The binder covered a surface of the C-terminal domain-containing TnsD Tn7 transposition protein from Paenibacillus terrae that combines exposed aromatic side chains, an extended loop and a patch rich in arginine and lysine. All structures were modelled, and every verdict on binding is a prediction drawn from the computed interface, not a measurement.

Target sequence: MDWRDLLSTYSDEKIVNLRFKRPDVYRWLYSNDREWLLQYNLDRKTKAGTFVSRVNWVERDLELVSEVEKVCFEIMANTTQTIRITTNEIGRRLYKLPLLSNRLQRLPKTQMILERLNESVGDFQIRRIKNNVRLLHKRVGIPKSWQVKRVSGLRKEVWMKYEKQIEQEIRAVIEEEYL

Starting binder, a 77-residue minibinder: SLLEELFEKDTLSEMKKFIKEKRNEYYDSDDITENELNELQKASSFIVRINEDPEYAKSLEKALEKDAKKRKKKKKK

Backbone model:
Amino acid sequence: MDWRDLLSTYSDEKIVNLRFKRPDVYRWLYSNDREWLLQYNLDRKTKAGTFVSRVNWVERDLELVSEVEKVCFEIMANTTQTIRITTNEIGRRLYKLPLLSNRLQRLPKTQMILERLNESVGDFQIRRIKNNVRLLHKRVGIPKSWQVKRVSGLRKEVWMKYEKQIEQEIRAVIEEEYL
Amino acid sequence: SLLEELFEKDTLSEMKKFIKEKRNEYYDSDDITENELNELQKASSFIVRINEDPEYAKSLEKALEKDAKKRKKKKKK
């Protein structure tokens, strides 16, 4: 039995029409982006009037603030791959980049939190150095400054700019072990 | 629906152009519905991946071409 029986529980003509009109595109989606294909058919509303209702921008703004905060938390929690917090990165992860890039005037609370969460290059570099010093400490013990440069992808000039901060983070990791 | 119109396009260029035009139309309108915005966001995620993943885009183009060839054969009389 193929996946047709699973999809039939939703009984949506959209996927049947896609499969009929675009059989090679349908097979390609099934093999290469099945999660997106399943979402194509799963746009469910429990009330018939919800699909014709005008967009409630206030509710979407509040929901989007929550989604932005969650994505930011996930970026911060990944200390093995430090990624700069920017509107573009958050929009890519939420699949809402065009909305966040071009239409923030309809989303004032989201705009405010994004302005607060955006990292300067300097703040990002410091956070990346902190994360990489701790990552290297687990791997090699007391890391050397050049190892932090290599893992963090720092060019020589940027490495020299942050040399003091790098040494401070190495010292902080050593001190935490004694306490 | 927006998603059905998207897959009526024969090329990635036509798909990208269609979604860009719909994005401009929908985000400037006070009258869009929740369903219309949801469909635009689904289509936008698809276009983002096409733009950022060349292998995904290249293999999708082949599937579009296969379907276009089949439509030409069916219309030949």
């Amino acid at each position: 039995m193929d996946w047709r029986d699973l999809l039939s529980t939703y009984s949506d003509e959209k996927i049947v029409n896609l499969r009929f009109k675009r059989p090679d595109v349908y097979r390609w989606l099934y093999s290469n982006d099945r999660e997106w294909l399943l979402q194509y058919n799963l746009d469910r509303k429990t009330k018939a009037g919800t699909f014709v209702s005008r967009v409630n921008w206030v509710e979407r703004d509040l929901e989007l603030v929550s989604e932005v905060e969650k994505v930011c938390f996930e970026i911060m929690a990944n200390t093995t791959q430090t990624i700069r917090i920017t509107t573009n990165e958050i929009g890519r992860r939420l699949y809402k980049l065009p909305l966040l890039s071009n239409r923030l005037q309809r989303l004032p609370k989201t705009q405010m939190i994004l302005e607060r969460l955006n990292e300067s290059v300097g703040d990002f570099q410091i956070r990346r150095i902190k994360n990489n010093v701790r990552l290297l400490h687990k791997r090699v013990g007391i890391p050397k400054s050049w190892q932090v440069k290599r893992v963090s992808g720092l060019r020589k000039e940027v490495w020299m700019k942050y040399e003091k901060q790098i040494e401070q983070e190495i010292r902080a990791v050593i001190e935490e072990e004694y306490l | 629906s927006l998603l059905e119109e998207l897959f009526e396009k024969d090329t990635l260029s036509e798909m990208k152009k269609f979604i860009k035009e719909k994005r401009n139309e929908y985000y400037d309108s006070d009258d869009i519905t929740e369903n219309e915005l949801n469909e635009l966001q689904k289509a936008s995620s698809f276009i983002v991946r096409i733009n950022e993943d060349p292998e995904y885009a290249k293999s999708l183009e082949k599937a579009l071409e296969k379907d276009a060839k089949k439509r030409k054969k069916k219309k030949k009389k």

In this first baseline, binder helices 1 and 4 lay against the target region around V25, W28 and W36. Helix 2 reached target P98 and R103, the following loop ran alongside target V52 to V55, and helix 3 spanned the site.

## Mutant 1

With S1Y, Y27A and Y56V, predicted affinity fell. Binder S1 had only grazed the target, but Y27 had rested against target P98, L99 and R103, and Y56 had contacted target W28 and hydrogen-bonded to D33. The mutant could not be placed reliably, leaving its contacts unknown, though removing both rings plausibly cost nonpolar contact.

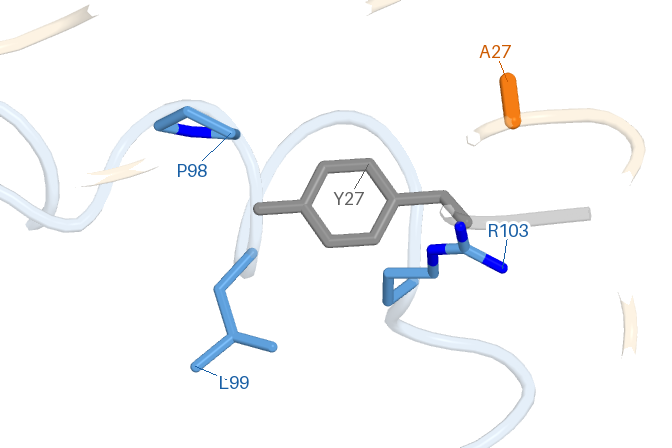
Y27A beside target P98, L99 and R103, with the old side chain gray, the new one orange and target residues blue. These views use one predicted model apiece and draw its polar contacts as dashes; the discussion ignores those that don't recur across predictions.

## Mutant 2

L60Q and L64F were strongly disfavored by the calculation. These helix 4 leucines had touched target W28 and V25, respectively. No dependable model of the complex emerged; a polar amide may have suited this hydrophobic patch poorly, or the phenyl ring may have crowded it.

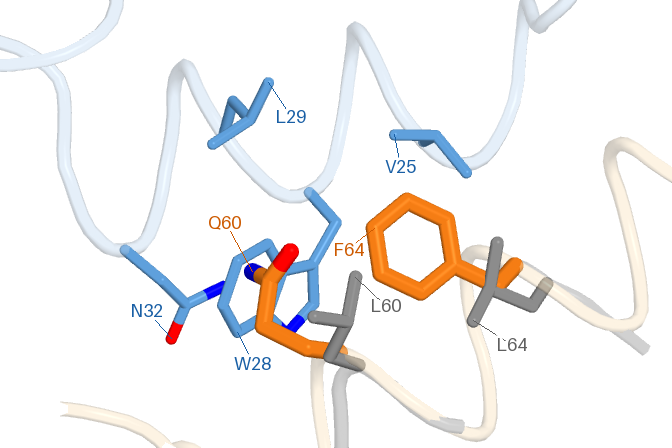
L60Q and L64F laid onto the earlier pose, near target V25, W28, L29 and N32.

## Mutant 3

R23E, Q41E and D67Y raised predicted affinity and were carried forward. In helix 3, binder Q41 had made little contact, whereas E41 formed salt bridges with target R60 and K96. In helix 4, D67 had sat near the similarly charged target D24; Y67 lay against D24 and V25 and kept a hydrogen bond to the D24 backbone. Binder position 23 touched target P98 before and after. Better charge matching probably helped, although no mutation was isolated.

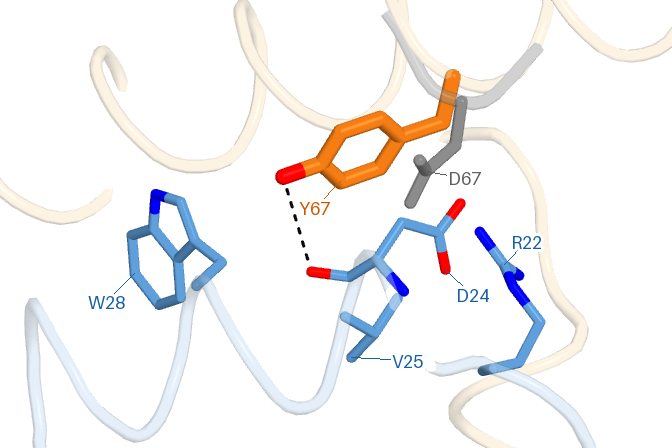
D67Y near target R22, D24, V25 and W28, with the old binder laid onto the new pose.

## Mutant 4

Predicted affinity dropped with I32V and Y67Q. In the binder loop, V32 retained the backbone hydrogen bond to target V55 but lost the nonpolar contact. Binder Q67 touched target R22 and D24, giving up the tyrosine's contact with V25 and its hydrogen bond. Either loss could have contributed.

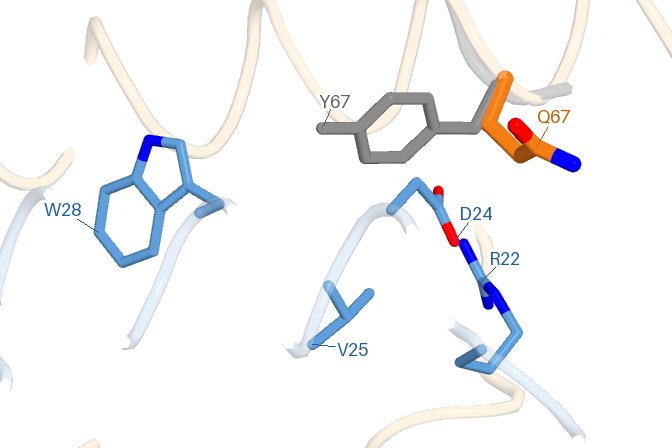
Y67Q with target R22, D24, V25 and W28.

## Mutant 5

The calculation favored I32V with K42Y, and this mutant became the baseline. In helix 3, binder K42 had formed a salt bridge with target D43. Y42 hydrogen-bonded to D43 and the Q39 backbone while nestling among target W36, Y40 and Y95, an aromatic setting suited to a ring. V32 behaved as in mutant 4. That shared mutation pointed to K42Y as the likely gain here and Y67Q as the likely cost there.

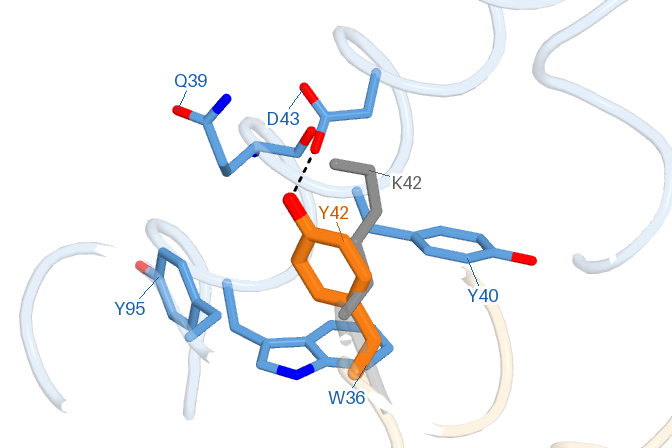
K42Y among target W36, Q39, Y40, D43 and Y95.

## Mutant 6

Y67F left predicted affinity essentially unchanged, and the tyrosine stayed. Binder F67 still lay against target D24 and V25 but made no hydrogen bond to the D24 backbone, suggesting that the ring mattered more than the hydroxyl.

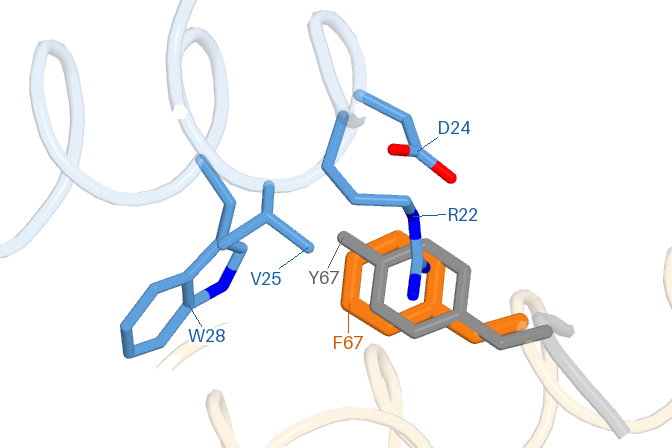
Y67F beside target R22, D24, V25 and W28.

## Mutant 7

Predicted affinity rose with E41D, which was retained. The shorter binder side chain kept its salt bridge to target R60 and still touched K96, though without that salt bridge in this model. Binder E34 gained a hydrogen bond to the target N56 backbone and lost its pairing with R60. These contacts did not clearly explain the gain.

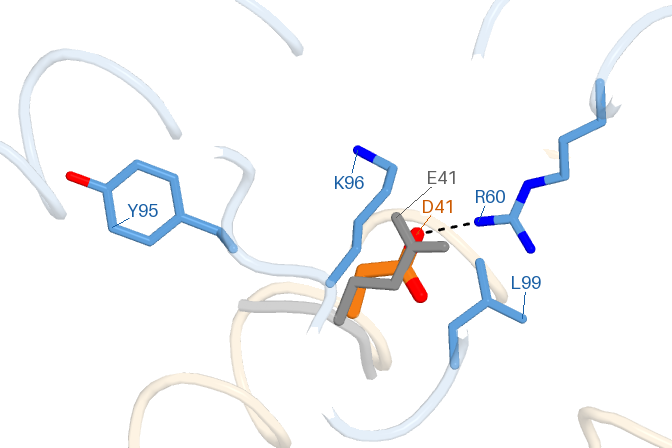
E41D with target R60, Y95, K96 and L99.

## Mutant 8

N35F and S44A, both in helix 3, were about neutral in the calculation and were not kept. Binder N35 had touched target F51 and shared a backbone hydrogen bond with it. F35 traded that bond for one to T50 and also reached target I15, R44, K47 and A48. Binder A44, like the serine, touched target P98. Broader contact brought no computed benefit.

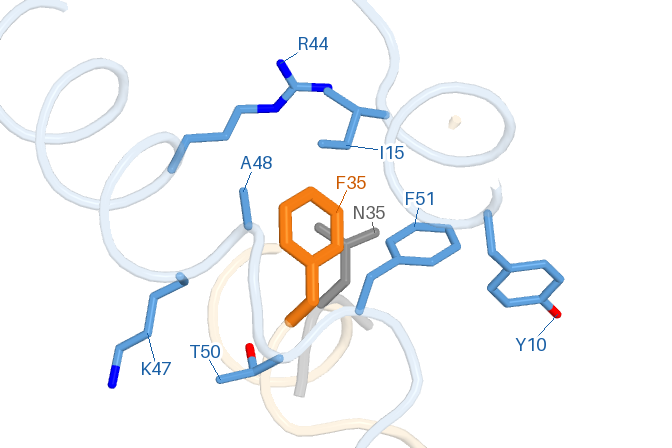
N35F near target Y10, I15, R44, K47, A48, T50 and F51.

## Mutant 9

Y27Q, N35F and Y56V sharply lowered predicted affinity. Binder Q27 lost the tyrosine's contact with target L99 and only brushed R103 and R106, while neighboring D28 lost its salt bridge to R103. Binder V56 still touched target W28 but no longer D33. F35 preserved the contacts with target F51, so the tyrosines, also replaced in mutant 1, were the likelier cause.

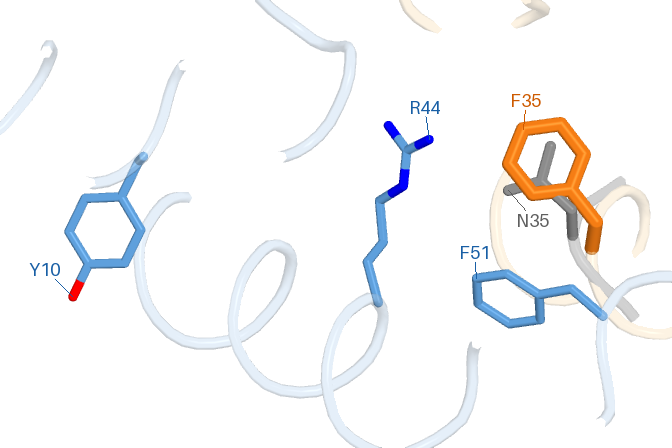
N35F with target Y10, R44 and F51.

## Mutant 10

The calculation heavily disfavored F7K with T33Q. In helix 1, binder F7 had lain against target L18, V25 and L29, and loop residue T33 had touched target V52. The mutant's placement was too uncertain to interpret. Putting a charge among those hydrophobic residues was probably costly, though T33Q may have contributed.

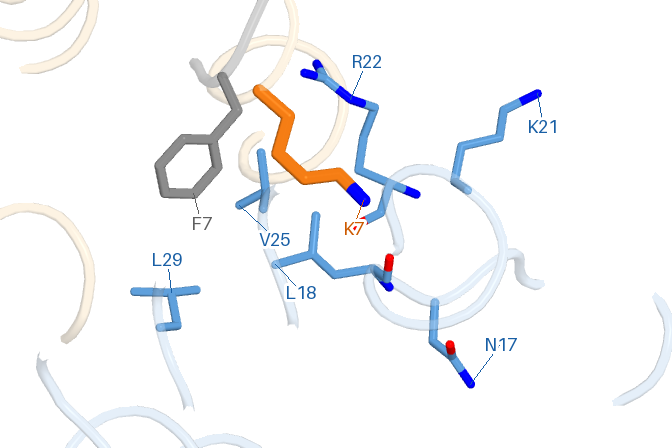
F7K laid onto the earlier pose, near target N17, L18, K21, R22, V25 and L29.

## Mutant 11

Under L3Y, S44I and L60M, predicted affinity fell steeply. Binder Y3 still contacted target W36 and Y40, I44 still touched P98, and M60 added V25 to its W28 contact. Elsewhere, binder F7 lost target L29, and N35 lost its backbone bond to F51. Bulkier or longer side chains may have disturbed the fit, but the contacts offered no clear explanation.

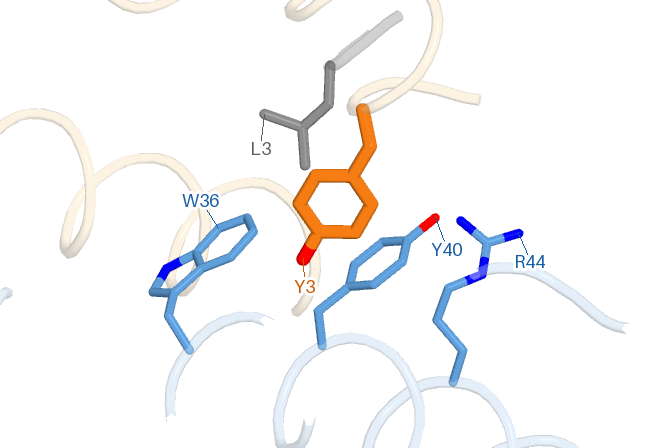
L3Y beside target W36, Y40 and R44.

## Mutant 12

N35F and R49Q made little difference to predicted affinity and were set aside. Binder F35 touched target I15 and F51 without the backbone bond. In helix 3, Q49 gave up the arginine's salt bridge to target D33. That pairing was either dispensable or offset by other changes.

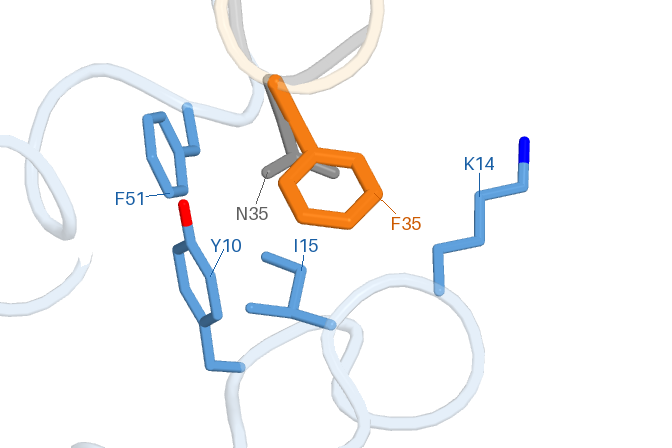
N35F near target Y10, K14, I15 and F51.

## Mutant 13

L60A and A63F were favored by the calculation and entered the baseline. Both helix 4 positions had touched target W28. A60 still did, while F63 extended across target D24, V25 and W28. The ring probably covered this patch more fully, with the smaller alanine perhaps making room, but neither was tested alone.

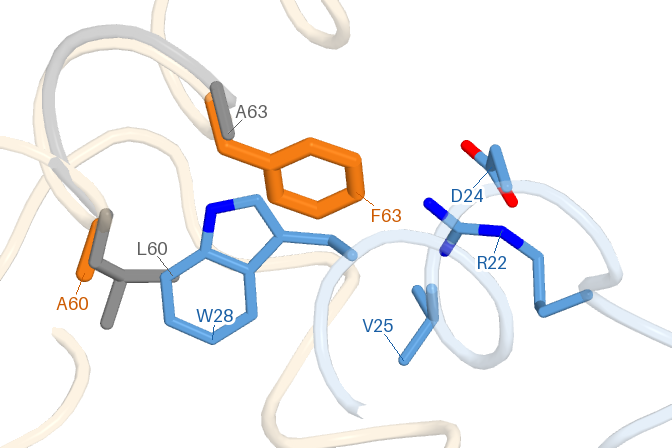
A63F and L60A with target R22, D24, V25 and W28.

## Mutant 14

Predicted affinity held about level with N35D, which was not adopted. Binder D35 replaced a hydrogen bond to target R44 with salt bridges to K14 and R44, keeping the F51 contacts. The cost of shedding water from charged groups may have cancelled the attraction.

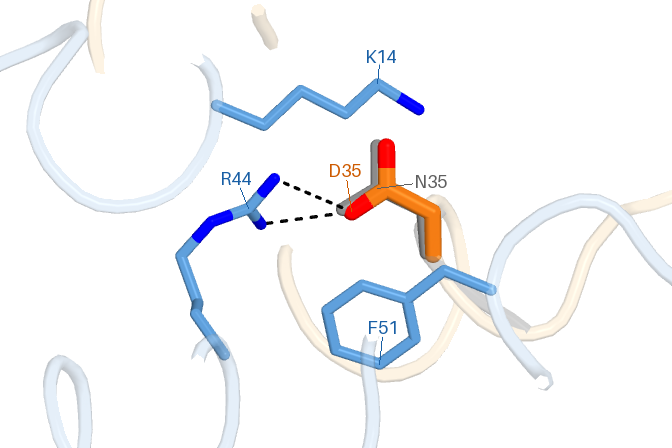
N35D beside target K14, R44 and F51.

## Mutant 15

N35D with R49K was neither favored nor disfavored by the calculation, and the baseline stood. Binder D35 again paired with target R44. K49 preserved the salt bridge to target D33 but lost the hydrogen bond to the N32 backbone, a largely conservative exchange.

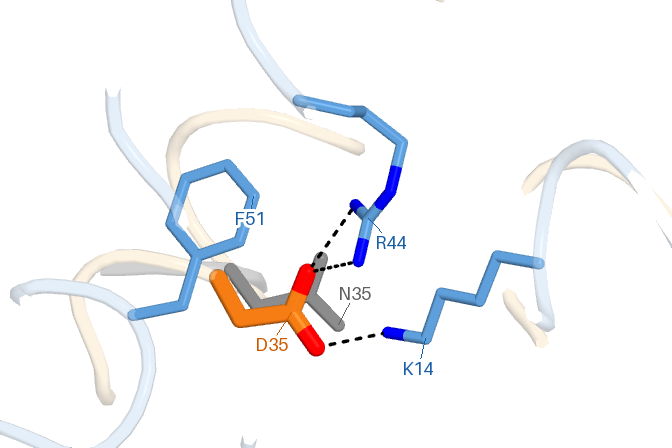
N35D with target K14, R44 and F51.

## Final design and target preferences

Mutant 13 was the best design, carrying R23E, I32V, Q41D, K42Y, L60A, A63F and D67Y. Its modelled interface was confident, and its predicted affinity was far above that of the start.

Final binder: SLLEELFEKDTLSEMKKFIKEKENEYYDSDDVTENELNELDYASSFIVRINEDPEYAKSAEKFLEKYAKKRKKKKKK

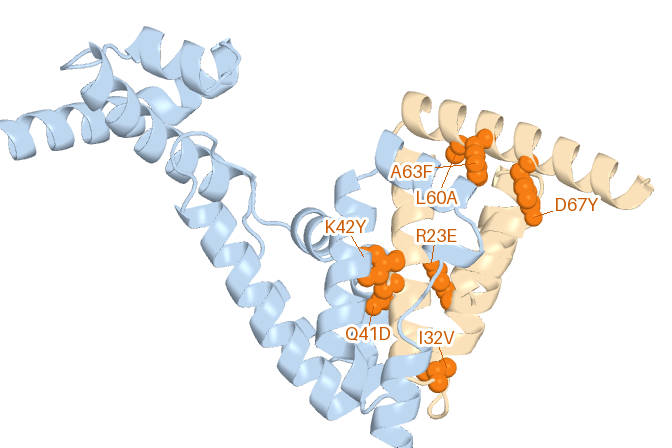
The final complex, with the target pale blue, the binder pale orange and side chains differing from the start as orange spheres.

The predictions favored aromatic binder residues at 42, among target W36, Y40 and Y95, and at 63, over V25 and W28, paired with alanine at 60. Either tyrosine or phenylalanine served at 67, although Y67 touched only target R22 in the final model. They also favored an acid at binder 41, aspartate over glutamate, facing target R60 and K96. Binder D28, D30 and D31 complemented other target arginines, and positions 32 and 34 bonded to the target loop through their backbones, though neither feature was tested directly.

The calculations argued for keeping binder F7, Y27 and Y56, and against glutamine or methionine at 60 or extra bulk at 3, 44 and 64, with the caveat that these lessons came from combined mutations. Added contact or charge at binder 35 and substitutions at 49 offered no predicted advantage.